Changing a nanobody against an actinomycete nuclear transport factor 2 family protein

Target, a nuclear transport factor 2 family protein from Actinomycetes: MTTTEIQNTERVTKIFEAFGRGDVAYILDQLADDARFVSHLDPVVPWAGEFSGKDNVARFFQALGGSVDVTDHPVNAVVAQDDTVVAMGDVSFSVRETGKIGSSSWVYIFKLANGQVHSYDQFNDPGLAEAFR

Starting nanobody, numbered sequentially along the chain: QVQLQESGGGLVQAGGSLRLSCTTSGLTSTILAVSWFRQAPGEEREFVGAIYKSSGTTDYADSVKGRFTISRDNAKNTFYLQMNSLKTEDTAVYYCAARPKYDFLNPDEYPYWGQGTQVTVSS

All structures and binding changes described here were predicted by computer rather than measured.

In the first step, the nanobody's Asp103Thr variant was predicted to perform worse than its parent, the starting design. In CDR3, Asp103 had only grazed the target's Gly22, and threonine grazed both Arg21 and Gly22. Nearby, the binder's Leu105 lost contact with target Gly65, and its Pro107 with target Gly22, suggesting that the branched threonine unsettled the loop.

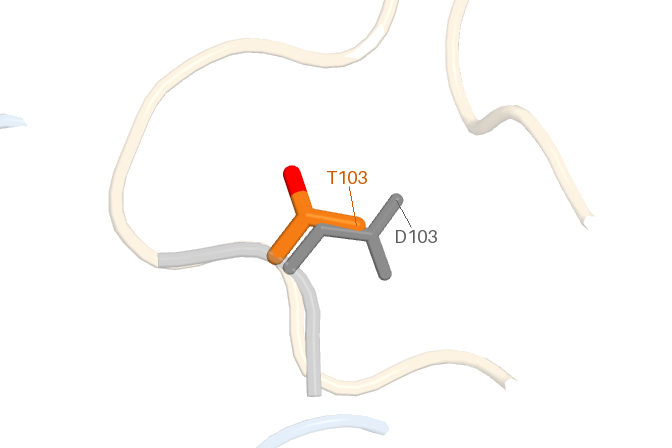
Asp103Thr, with the old side chain gray and the new one orange; target residues, blue in these close-ups, are too distant to appear here. These views use one predicted model apiece and draw its polar contacts as dashes; a bond that most other predictions lack is treated as absent in the text.

After Leu105Asp, the binder was modelled as binding far more loosely. The CDR3 leucine had rested against Gln62 and Gly65 on a target helix, whereas the variant had no reliable placement. Glycine leaves the helix backbone exposed, and covering it with a carboxylate probably carried a cost in shed water.

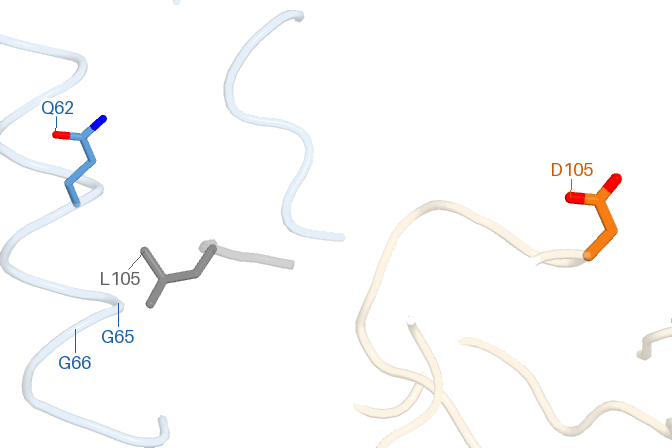
Leu105Asp overlaid on the parent's pose, beside target Gln62, Gly65 and Gly66.

Leu32Lys sharply lowered predicted affinity. Leu32, in CDR1, had packed against the target's Arg21, and with lysine the complex could not be modelled with confidence. Leucine can lie along the hydrocarbon stem of an arginine, while lysine brings a like charge that may repel it.

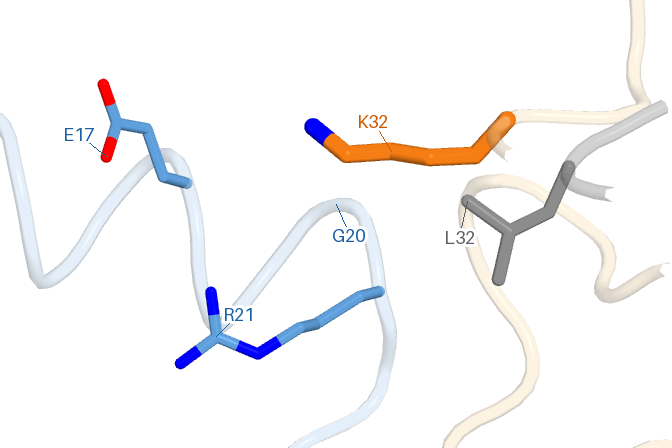
Leu32Lys near target Glu17, Gly20 and Arg21.

Following Leu105Phe, the target was expected to be bound far less well than by the parent. Leucine's fit against target Gln62 and Gly65 gave way to an uncertain binding mode. Phenylalanine is also hydrophobic, so the likelier problem was the size and flat shape of its ring.

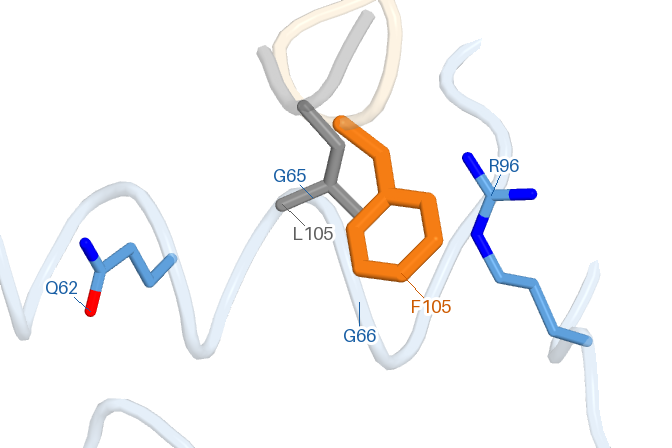
Leu105Phe with target Gln62, Gly65, Gly66 and Arg96.

Phe104Ile was predicted to impair binding severely. This CDR3 phenylalanine had bridged two helical stretches of the target, touching Phe19, Gly22 and Val24 on one side and Leu64 and Gly65 on the other. The variant found no dependable position, perhaps because isoleucine was too short to span that hydrophobic patch.

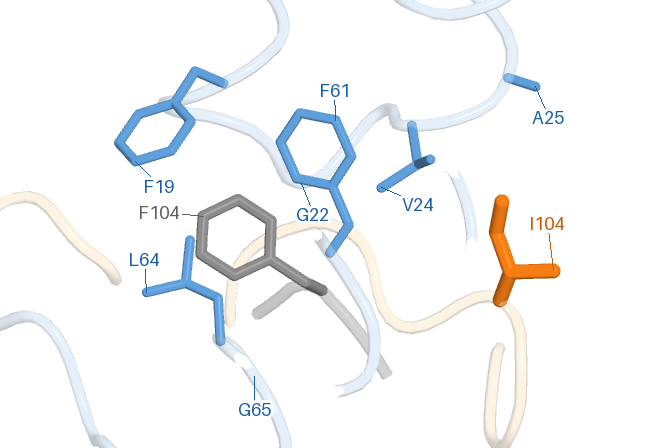
Phe104Ile placed on the parent's pose, among target Phe19, Val24, Phe61 and Leu64.

The Leu105Tyr variant performed far worse than the parent in the model. Again, no credible arrangement replaced leucine's contacts with target Gln62 and Gly65. Adding a hydroxyl to the ring did not help, supporting the idea that this spot had little room for aromatics.

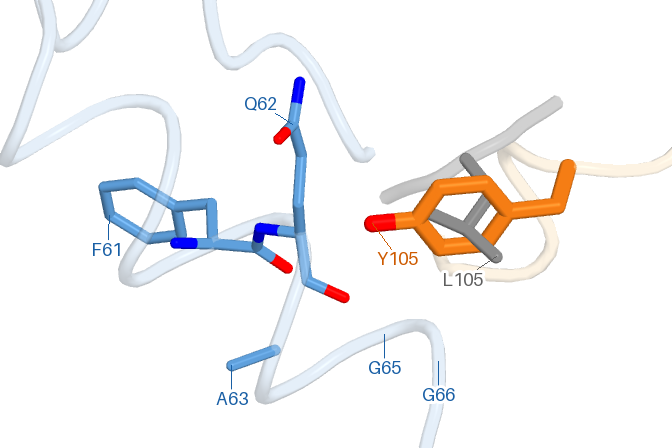
Leu105Tyr superimposed on the parent's pose, near target Phe61, Gln62 and Gly65.

After Tyr102Asn, computed binding was much weaker. Tyr102, in CDR3, had lain across the target's Phe19 and Gly20 and the stretch from Val70 to His73. Its backbone hydrogen-bonded to that of Gly20, and it made a further hydrogen bond to the His73 backbone. With asparagine, the placement became uncertain. A short amide can form hydrogen bonds, but presumably lacked the ring's reach and surface.

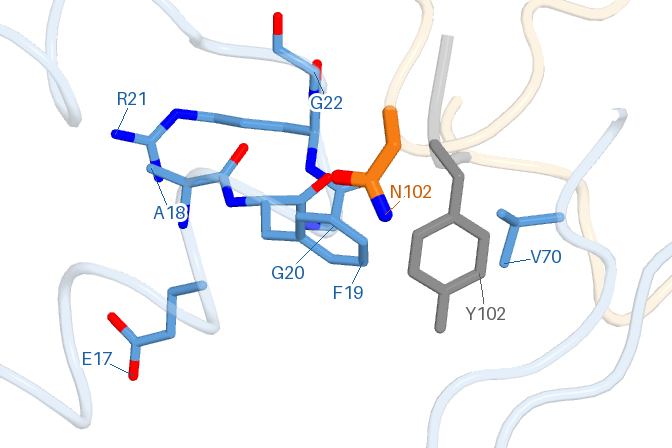
Tyr102Asn laid onto the parent's pose, with target Phe19, Gly20 and Val70.

Thr30Ile raised predicted affinity. Both threonine and isoleucine at this CDR1 position packed against Thr71 on a target strand, and the binder's Leu27 now joined in. Swapping a hydroxyl for more hydrocarbon plausibly gave better cover to the methyl group of Thr71. This variant became the parent.

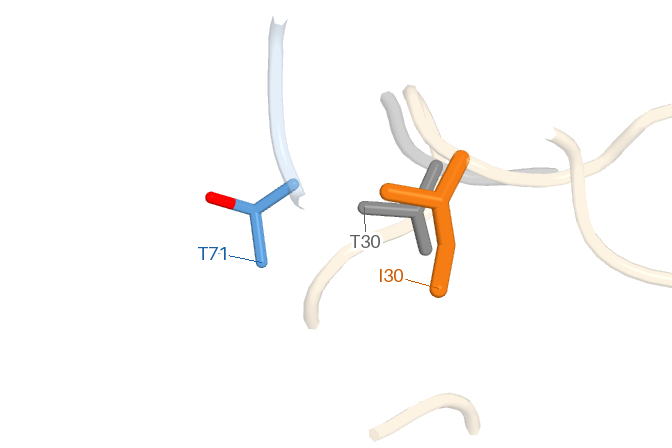
Thr30Ile beside target Thr71.

Following Tyr52Trp, the target was predicted to be held far more weakly than by the new parent. Tyr52, in CDR2, had made no consistent contact with the target, yet tryptophan left the complex without a trustworthy structure. The contacts did not explain this, though the larger ring may have crowded neighbouring binder loops.

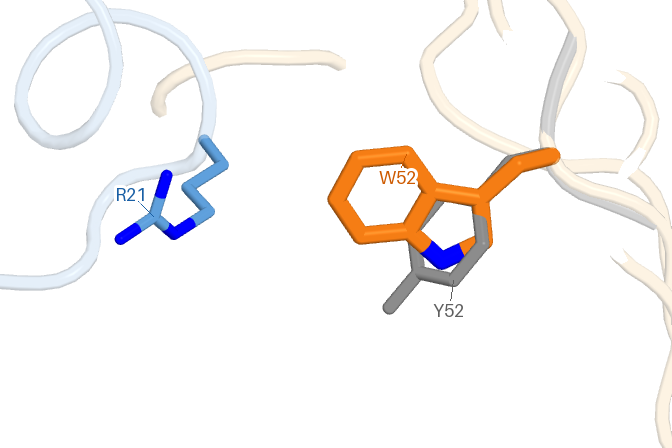
Tyr52Trp set on the parent's pose, near target Arg21.

Phe104Leu was expected to harm binding greatly. In this parent, Phe104 touched the target's Phe61 as well as its earlier partners, while the leucine variant could not be placed reliably. As with isoleucine, hydrophobicity alone seemed insufficient, pointing to a need for a broad aromatic ring.

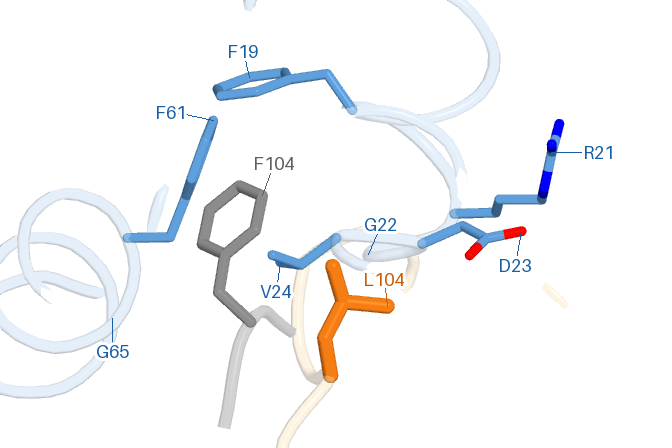
Phe104Leu overlaid on the parent's pose, among target Phe19, Val24, Phe61 and Gly65.

The Leu105Val variant was computed to perform on par with the parent. Valine kept the contact with target Gly65 and gave up the one with Gln62, which therefore seemed dispensable. A compact aliphatic group apparently sufficed where aspartate and the aromatics had not. The parent kept its leucine.

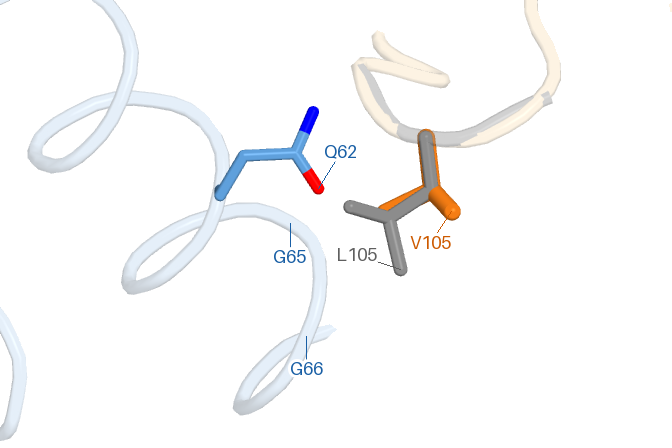
Leu105Val against target Gln62, Gly65 and Gly66.

After Ala33Glu, the binder was predicted to bind more tightly. Neither residue at this CDR1 position touched the target consistently, and the binder's Leu27 even lost its contact with target Thr71. The contacts thus left the gain unexplained, though an indirect effect on loop shape or charge was possible. The change was carried forward alongside Thr30Ile.

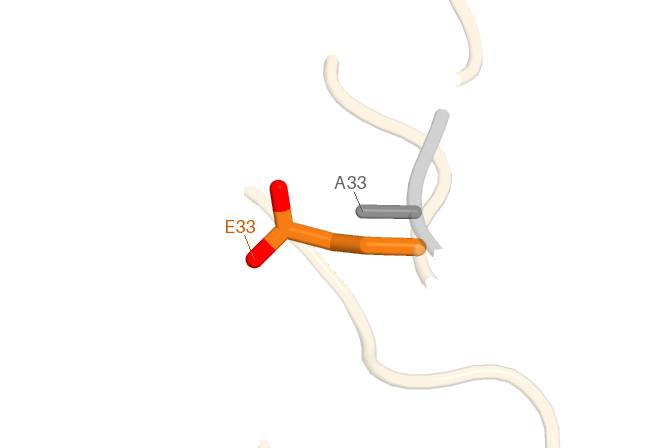
Ala33Glu, with no target residue close enough to be drawn.

Asp103Asn left predicted affinity about unchanged. Asparagine brushed the target's Gly22 just as aspartate had. Since it has nearly the same shape without the charge, while threonine had fared worse, shape probably mattered more than charge here. Asp103 stayed in the parent.

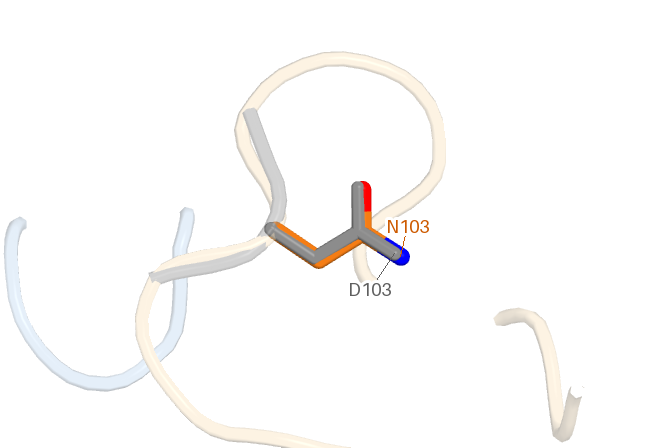
Asp103Asn, with no target residue within drawing range.

Following Lys101Val, the target was expected to be bound far more poorly than by the parent. This CDR3 lysine had only skimmed target Gly20, yet the variant had no convincing binding mode. So light a contact hardly explained the loss. Valine, which branches next to the backbone, may have distorted the loop beside the binder's Tyr102.

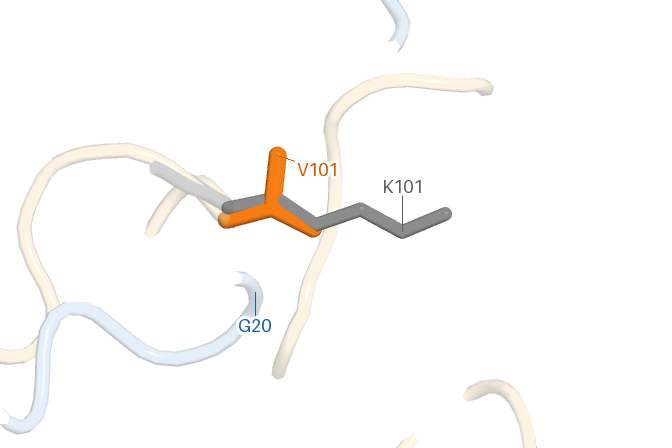
Lys101Val superimposed on the parent's pose, next to target Gly20.

Pro100Arg was predicted to improve binding. The CDR3 proline had made no lasting contact, whereas arginine formed a salt bridge with the target's Asp69 and a hydrogen bond to the backbone of its Val70. The binder's Leu27 also regained contact with target Thr71. A long, positively charged hydrogen-bond donor seemed well matched to this acidic stretch of strand, and the variant became the parent.

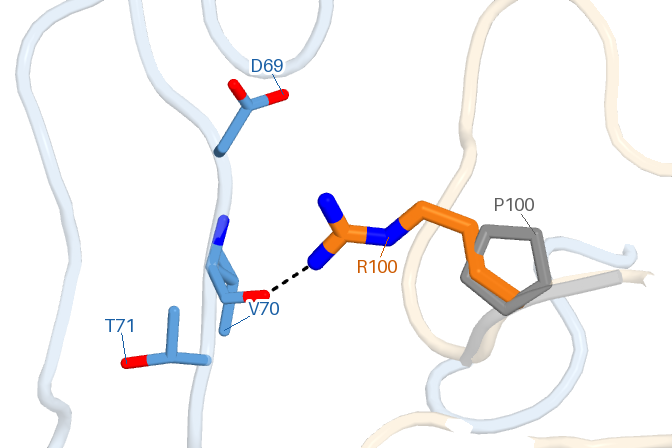
Pro100Arg with target Asp69, Val70 and Thr71.

The Arg100Tyr variant was predicted to perform far worse than that parent. Tyrosine merely grazed the target's Asp69 and Arg96, the salt bridge and hydrogen bond disappeared, and the binder's Leu27 slipped off target Thr71. This suggested that arginine had helped through its charge and hydrogen bonding rather than its bulk.

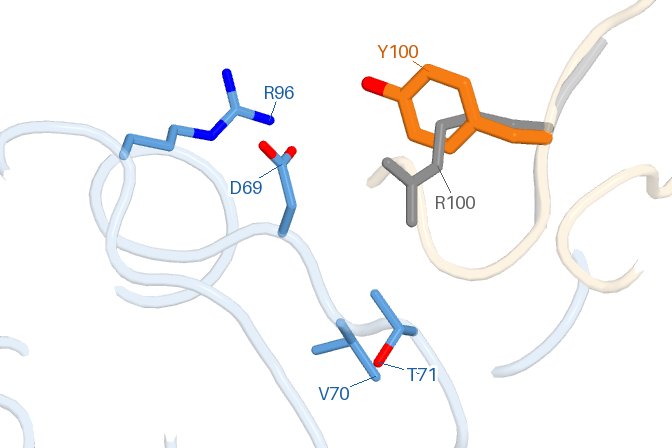
Arg100Tyr near target Asp69, Val70, Thr71 and Arg96.

After Tyr102Thr, the binder was expected to bind much more loosely. Tyrosine's packing and its hydrogen bonds to target Gly20 and His73 gave way to a poorly defined interface. Threonine kept a hydroxyl but, like asparagine, was probably too short to reach from the target's helix to its strand.

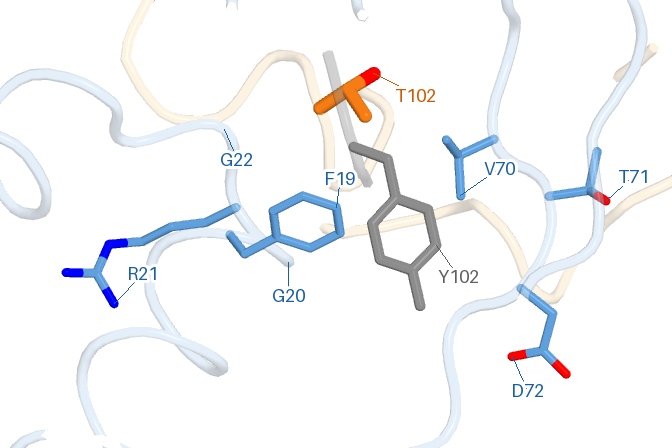
Tyr102Thr placed on the parent's pose, with target Phe19, Gly20 and Val70 to Asp72.

The best design overall carried Thr30Ile+Ala33Glu+Pro100Arg. It had a confidently modelled interface and was predicted to bind far better than the starting nanobody.

Final nanobody: QVQLQESGGGLVQAGGSLRLSCTTSGLTSIILEVSWFRQAPGEEREFVGAIYKSSGTTDYADSVKGRFTISRDNAKNTFYLQMNSLKTEDTAVYYCAARRKYDFLNPDEYPYWGQGTQVTVSS

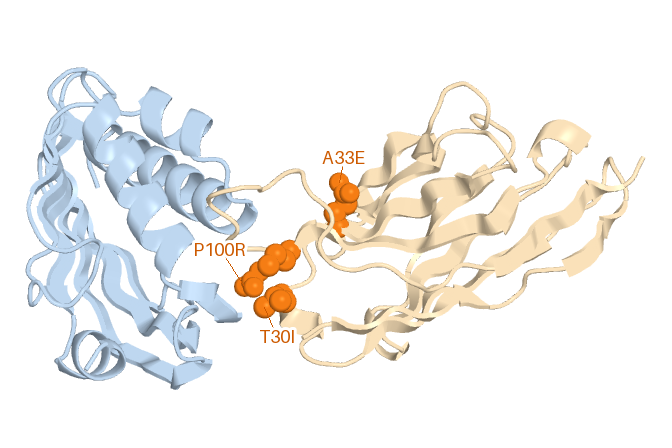
The whole final complex, with the target pale blue, the binder pale orange and the side chains that differ from the start as orange spheres.

For this target, the predictions favored an interface built on two CDR3 aromatics: Tyr102, reaching from target Phe19 and Gly20 across to His73, and Phe104, covering the patch around target Phe19, Val24, Phe61 and Leu64. Around that core, they favored arginine at binder position 100 to pair with target Asp69, and leucine or valine at 105 over target Gly65. In CDR1, they favored isoleucine at 30 against target Thr71, leucine at 32 against target Arg21 and, for unclear reasons, glutamate at 33.

The predictions argued against small polar residues at binder position 102, aliphatic ones at 104, aspartate or aromatics at 105, lysine at 32 and tyrosine in place of Arg100. They also disfavored tryptophan at 52, valine at 101 and threonine at 103, even though the original residues there made little or no contact with the target.